Shaping a nanobody against Fumarase D

The target is Fumarase D, represented here by a short chain that may be one domain of the protein.

Target sequence: MDYEEAAQLRYQEMCRIVGDVVFAMVAEGHETKRVAIADVIRTEISKGLDKWDADQIQVMELAVKLLEE

Starting nanobody, 126 residues, numbered sequentially along the chain: QVQLVESGGGLVQAGGSLRLSCAASGNISIPLQVGWYRQTPGSQRELVATIIPDSSSPAGNTNYVDSVKGRFTISGDNAKNTVYLQMSSLKPEDTAVYYCNLETFDSSARRQYEYWGQGTQVTVSS

Predicted complex (target, then binder):
Amino acid sequence: MDYEEAAQLRYQEMCRIVGDVVFAMVAEGHETKRVAIADVIRTEISKGLDKWDADQIQVMELAVKLLEE
Amino acid sequence: QVQLVESGGGLVQAGGSLRLSCAASGNISIPLQVGWYRQTPGSQRELVATIIPDSSSPAGNTNYVDSVKGRFTISGDNAKNTVYLQMSSLKPEDTAVYYCNLETFDSSARRQYEYWGQGTQVTVSS
Repeated sequence: MDYEEAAQLRYQEMCRIVGDVVFAMVAEGHETKRVAIADVIRTEISKGLDKWDADQIQVMELAVKLLEE
Repeated sequence: QVQLVESGGGLVQAGGSLRLSCAASGNISIPLQVGWYRQTPGSQRELVATIIPDSSSPAGNTNYVDSVKGRFTISGDNAKNTVYLQMSSLKPEDTAVYYCNLETFDSSARRQYEYWGQGTQVTVSS
């Protein structure tokens, strides 16, 4: 797998995780503004390797940065 | 363009210490990860250590290959756009060219980019 293919898969995984977070927030009746989504993702990052692998944590870190850009 | 300049390499006796620096300049988009790699002739580059800049979870934002754990420390100074590798208890098997790697994300292009420095030689004599 070359570098560009791996980077694209990481981007796709980031989008999948963010989508899951947003729809979970909607189902729970929460506001889905950028800051609120970023705060939920920060909480997921803090769960660390008990819940996520290292690659997933890396893409969640990127998601927070993009949401708060 | 992004440029990476490594410094701090040299000749040191076994048991000694060196601090490598990687200074980044240019138009840097969102930094994803900075890493140190090393390479000996005839081998592929080996990952040594990584750091996630501006991590939301600073505890655990670094990673090391097993052979350097407890001896090497990666750290960053965001004000200087510089990442360091503190190498202690150096062994002859640490002899290599050390390269800095920066990964960035450009949100407008929706692309990840990778940059390498030219490398700095570390030689550990017995």

The site is largely helical and joins two stretches of the target. One runs from Y3 to Y11, and the other from Q58 to L66, with E69 in a loop just beyond. None of these binders has been made or tested, and all structures and binding effects are computed. Each candidate is built from the best design so far, the current lead, and is compared with it.

The first candidate carries S55→Y in the binder's CDR2, where the serine hydrogen-bonds to the target's E61. The interaction is predicted to lose strength against the current lead. The model finds no reliable binding arrangement, so the tyrosine's contacts are unknown. A ring may be hard to accommodate where a small hydroxyl side chain sits in this pose.

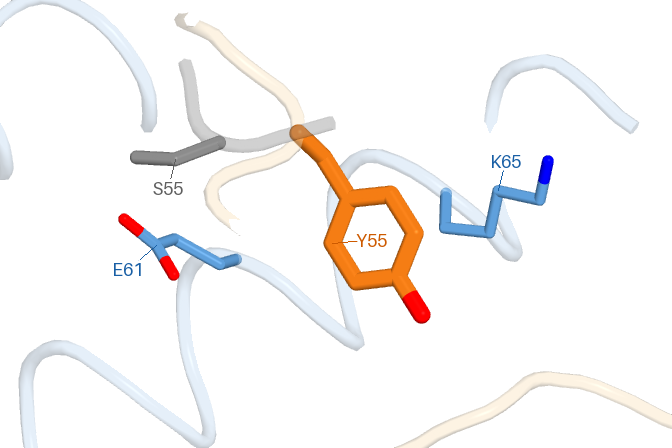
S55→Y beside the target's E61 and K65, with the old side chain in gray, the new one in orange and target residues in blue. The close-ups each come from a single predicted structure, whose polar contacts are dashed; the text counts only contacts that most of the models share.

T50→S removes a methyl group from a CDR2 residue that has no lasting contact with the target. After this replacement, the predicted affinity is about the same. Serine makes no stable contact either, which probably explains the indifference, and the lead keeps its threonine.

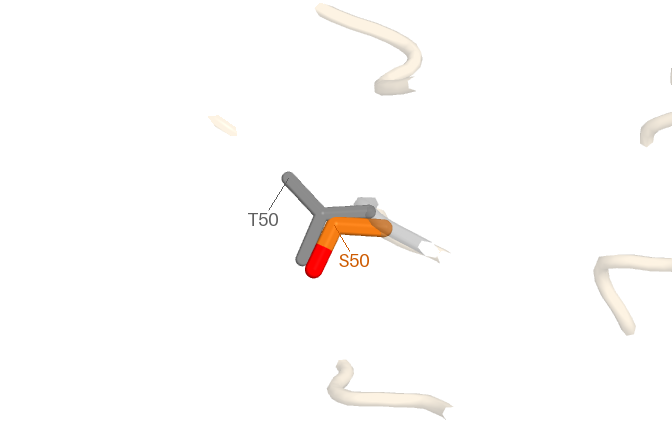
T50→S, with no target residue near enough to be drawn.

The next candidate combines D54→E/Q112→L. The binder's D54, in CDR2, only grazes the target's E61 and K65. Its Q112, in CDR3, hydrogen-bonds to the target's Y3 and R10 and rests against Y3 and A7. The binder is expected to end up binding far worse. No dependable pose emerges, and this candidate alone cannot divide the blame between the replacements.

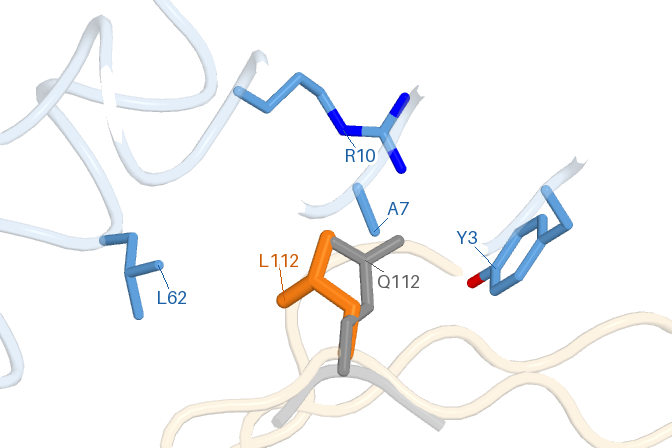
Q112→L, laid onto the earlier design's pose, with the target's Y3, A7, R10 and L62.

Q112→L is then tried by itself, at the same contact with the target's Y3, A7 and R10. The likely result is a loss in affinity, and again the pose is uncertain. A leucine side chain cannot form hydrogen bonds, which plausibly matters in this starting arrangement. The loss is smaller than for the pair, suggesting that D54→E adds a cost in that setting.

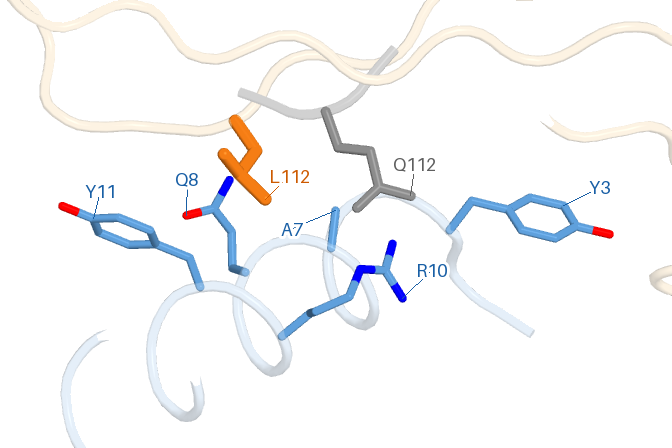
Q112→L among the target's Y3, A7, Q8, R10 and Y11.

S55→Y/F105→M alters two loops at once. The binder's S55 bonds to the target's E61, while F105 in CDR3 lies against the target's Y11, L62 and L66. For this variant, the computed affinity declines sharply. Its placement cannot be modelled with confidence, so contacts offer no explanation.

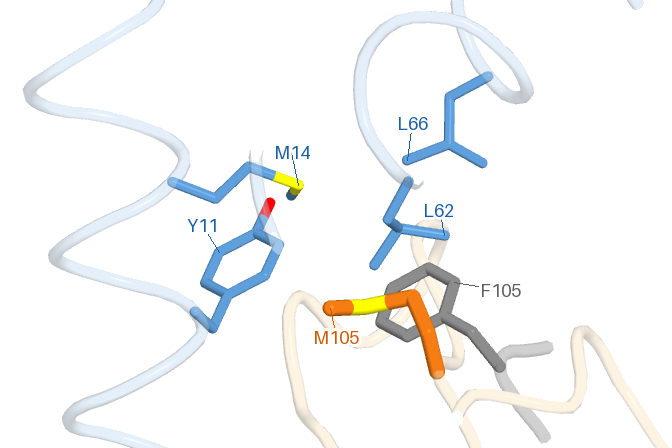
F105→M near the target's Y11, M14, L62 and L66.

F105→M on its own exchanges the ring that spans the target's Y11, L62 and L66 for a flexible, still nonpolar chain. Predicted binding comes out far weaker than for the current lead, with no settled pose. With the rest of the binder unchanged, methionine may be unable to stand in for a broad, rigid ring. The starting design remains the lead.

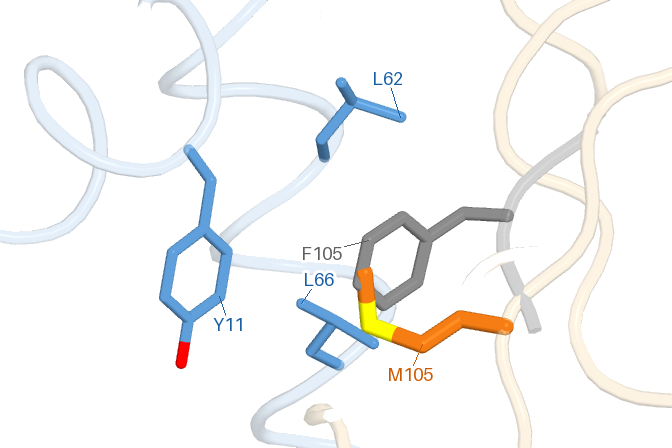
F105→M facing the target's Y11, L62 and L66.

F105→M/E114→L pairs the same exchange with one further along CDR3, where the binder's glutamate leans on the target's Y3. The modelled interaction gains strength, and this candidate becomes the current lead. The pose shifts. M105 contacts the target's Y11 and L66, and L114 covers its Y3 and E4. The binder's I30 moves from the target's K65 to E69, L32 reaches L66, and framework Y37 meets Y3, while the binder's S56 gives up its hydrogen bonds to E61.

Because F105→M alone does so poorly, E114→L evidently makes the difference, although it is never tried without the methionine. Leucine probably suits the target's Y3 ring better than a charged group does, and it removes a negative charge near the target's E4.

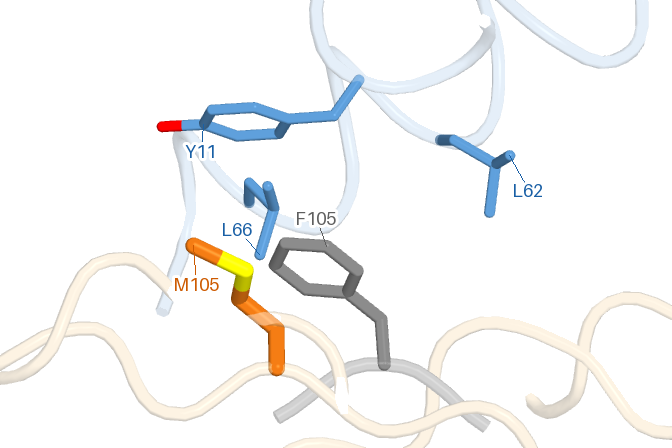
F105→M with the target's Y11, L62 and L66.

In the shifted pose, the binder's Q112 hydrogen-bonds to the backbone of the target's A7 and lies against Y11. After Q112→F, the affinity is predicted to be lower. Phenylalanine touches only A7, giving up both the hydrogen bond and the Y11 contact. Its rigid ring seems a poor match for the space, and glutamine stays.

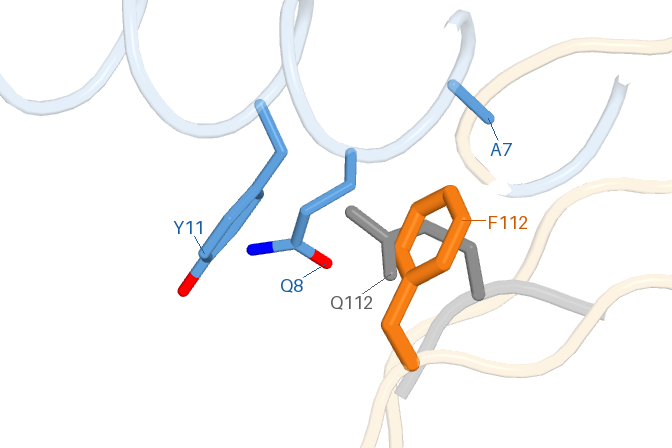
Q112→F beside the target's A7, Q8 and Y11.

L114→T puts a shorter, partly polar side chain where the binder's leucine covers the target's Y3 and E4. The binder ends up binding far worse in the prediction, and no credible pose is found. Threonine probably lacks the reach and nonpolar surface to cover Y3, in keeping with an important role for L114 in the shifted arrangement.

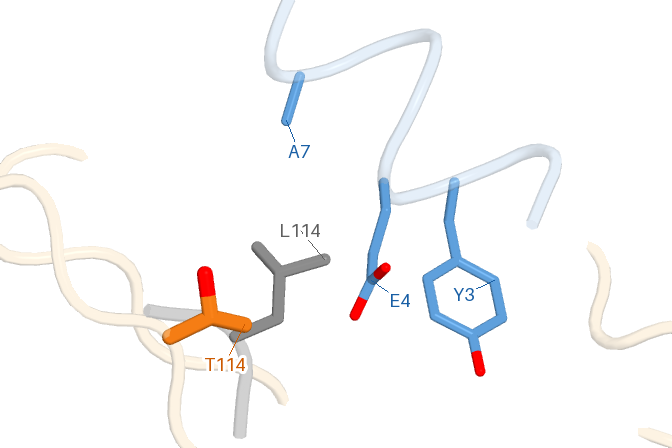
L114→T near the target's Y3, E4 and A7.

Q33→L, in CDR1, replaces a glutamine that hydrogen-bonds to the target's Q58. The calculation points to a gain in affinity, and the replacement is carried forward. Leucine now lies against Q58, and the binder's E103 picks up a contact with the target's A7. A polar residue such as Q58 still offers carbon atoms to pack against, and an exposed hydrogen bond, which competes with water, may be worth less than that fit.

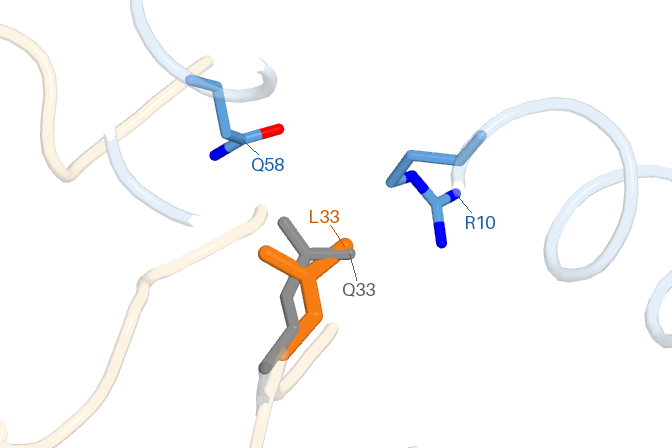
Q33→L beside the target's R10 and Q58.

P53→L changes a CDR2 proline whose backbone hydrogen-bonds to the target's K65. For this variant, predicted affinity falls steeply, and the binder has no well-defined placement. Leucine has a backbone carbonyl too, so the likelier cause is loop shape: the proline ring may hold that group where the lysine can reach it.

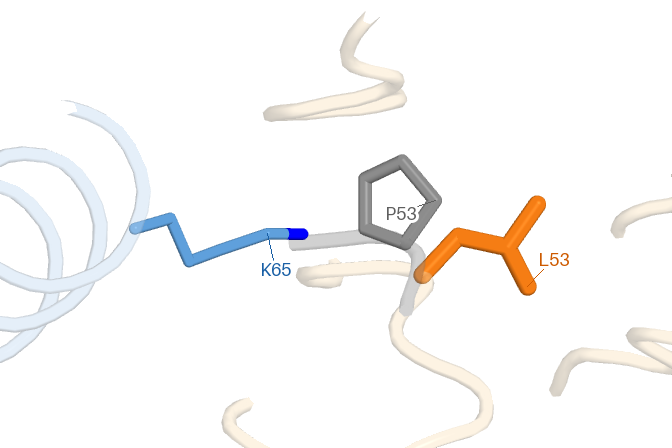
P53→L next to the target's K65.

S55→Y returns on the current lead, where the serine now only brushes the target's E61. Modelled binding comes out stronger, and the candidate takes over as lead. The tyrosine hydrogen-bonds to E61 and packs against the target's E61, V64 and K65, though the binder's L32 loses touch with L62. The same replacement was unfavorable in the starting design. The intervening changes have probably positioned CDR2 so that the ring can lie along the helix, with little serine contact left to sacrifice.

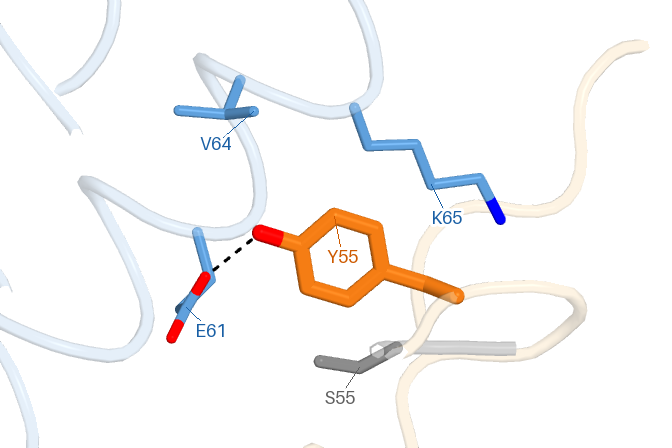
S55→Y with the target's E61, V64 and K65.

L33→Q restores the original glutamine where the binder's leucine rests on the target's Q58. The interaction is predicted to lose a great deal of strength. Glutamine merely skims the target's R10 and Q58 and does not recover its old hydrogen bond. The binder's I30 also leaves the target's E69, and a new bond from Y55 to the E61 backbone does not compensate. This supports nonpolar packing at position 33, and leucine is kept.

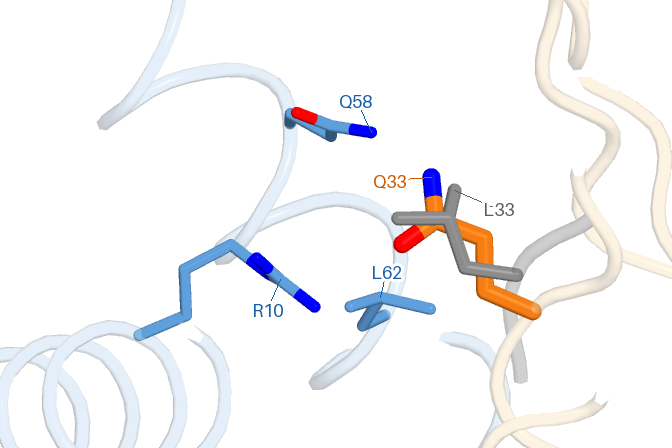
L33→Q near the target's R10, Q58 and L62.

T50→S/Q112→L revisits two earlier replacements. The binder's T50 by now hydrogen-bonds to the target's Q58, while Q112 bonds to the backbone of A7 and touches Y11. After the pair, the expected affinity is higher, and both enter the current lead. S50 keeps the bond to Q58, L112 packs against the target's A7, Q8 and Y11, and the binder's Y55 gains a bond to the E61 backbone. Neither replacement is tried alone in this background, so the credit belongs to the pair. Leucine may fit the shifted pose in a way that it could not fit the original one, reaching surface that the stiffer phenylalanine misses.

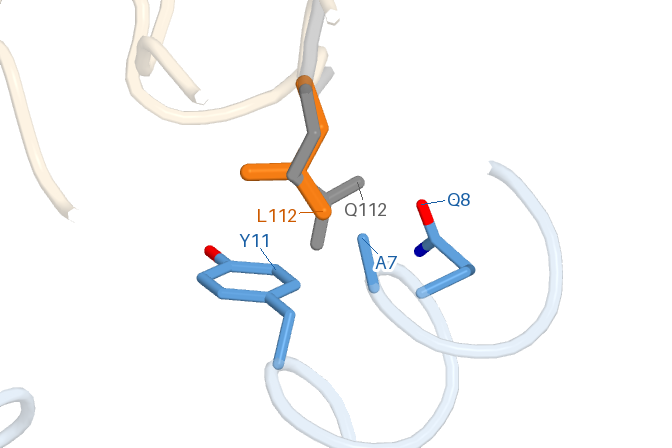
Q112→L against the target's A7, Q8 and Y11.

S29→G/D54→E concerns the edge of the interface. The binder's S29, in CDR1, has no persistent target contact, and D54 lightly touches the target's K65. The binder is predicted to bind about as well as before. G29 stays out of contact and E54 still only grazes K65, so the longer acid brings no salt bridge. The binder's Y55 loses its bond to the E61 backbone at no evident net cost, and the lead is unchanged.

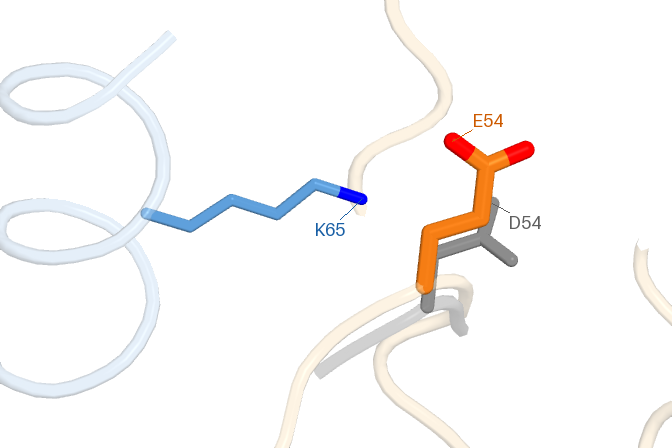
D54→E beside the target's K65.

A109→S adds a hydroxyl to a CDR3 residue that does not regularly meet the target. The prediction is of no real difference in affinity. Serine finds no steady partner on the target either, and the replacement is not kept.

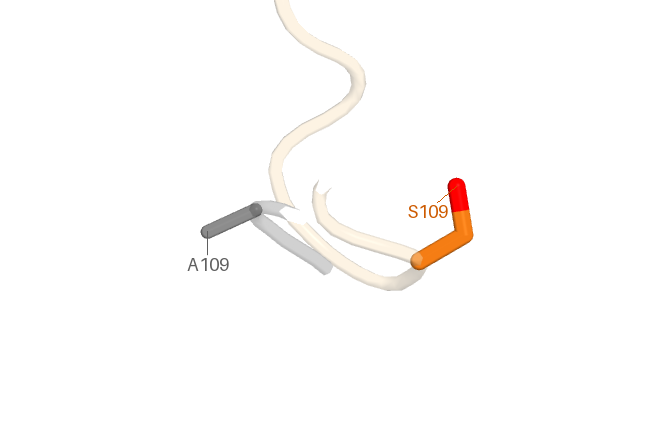
A109→S, with the old binder laid onto the new pose and no target residue close enough to be drawn.

The best design overall carries Q33→L/T50→S/S55→Y/F105→M/Q112→L/E114→L. It is predicted to bind far better than the starting nanobody, with a confidently modelled interface.

Final sequence: QVQLVESGGGLVQAGGSLRLSCAASGNISIPLLVGWYRQTPGSQRELVASIIPDYSSPAGNTNYVDSVKGRFTISGDNAKNTVYLQMSSLKPEDTAVYYCNLETMDSSARRLYLYWGQGTQVTVSS

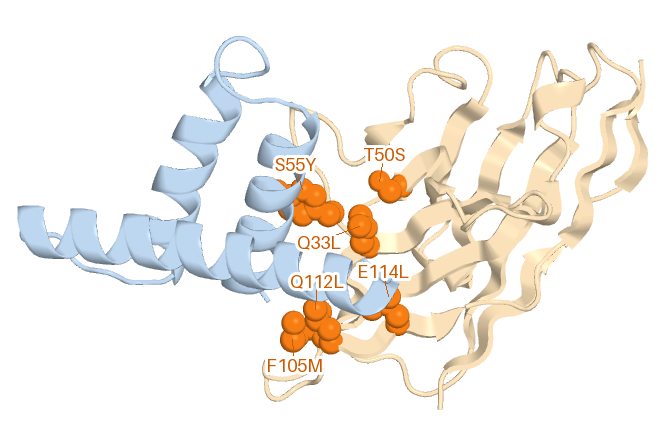
The whole final complex, with the target in pale blue, the binder in pale orange and the side chains that differ from the start as orange spheres.

Along the target's Y3 to Y11 stretch, the predictions favor nonpolar cover. The binder's L114 lies over Y3, E4 and A7, and its framework residues Y37, R45 and W116 also gather on Y3. Leucine at binder position 112, adopted together with S50, covers A7, Q8 and Y11, and M105 bridges Y11 and L66 when accompanied by L114. The binder's E103 supplies a salt bridge to the target's R10.

Along the other stretch, the predictions favor packing mixed with hydrogen bonds. The target's Q58 takes a leucine at binder position 33 and a small hydroxyl side chain at 50. Its E61, V64 and K65 take a tyrosine at 55, while the backbones of the binder's P31 and P53 bond to K65. The binder's I30, L32 and I52 cover the target's L62 and L66 between them.

The models disfavor threonine at 114, phenylalanine at 112, a return to glutamine at 33 and leucine in place of P53, and they show little to gain from the small changes tried at 29, 54 and 109. Above all, the preferences depend on context. Y55, M105 and L112 each lower predicted binding when placed alone in the starting design, yet all three belong to the best one, so a replacement rejected in one pose deserves another look once the pose has moved.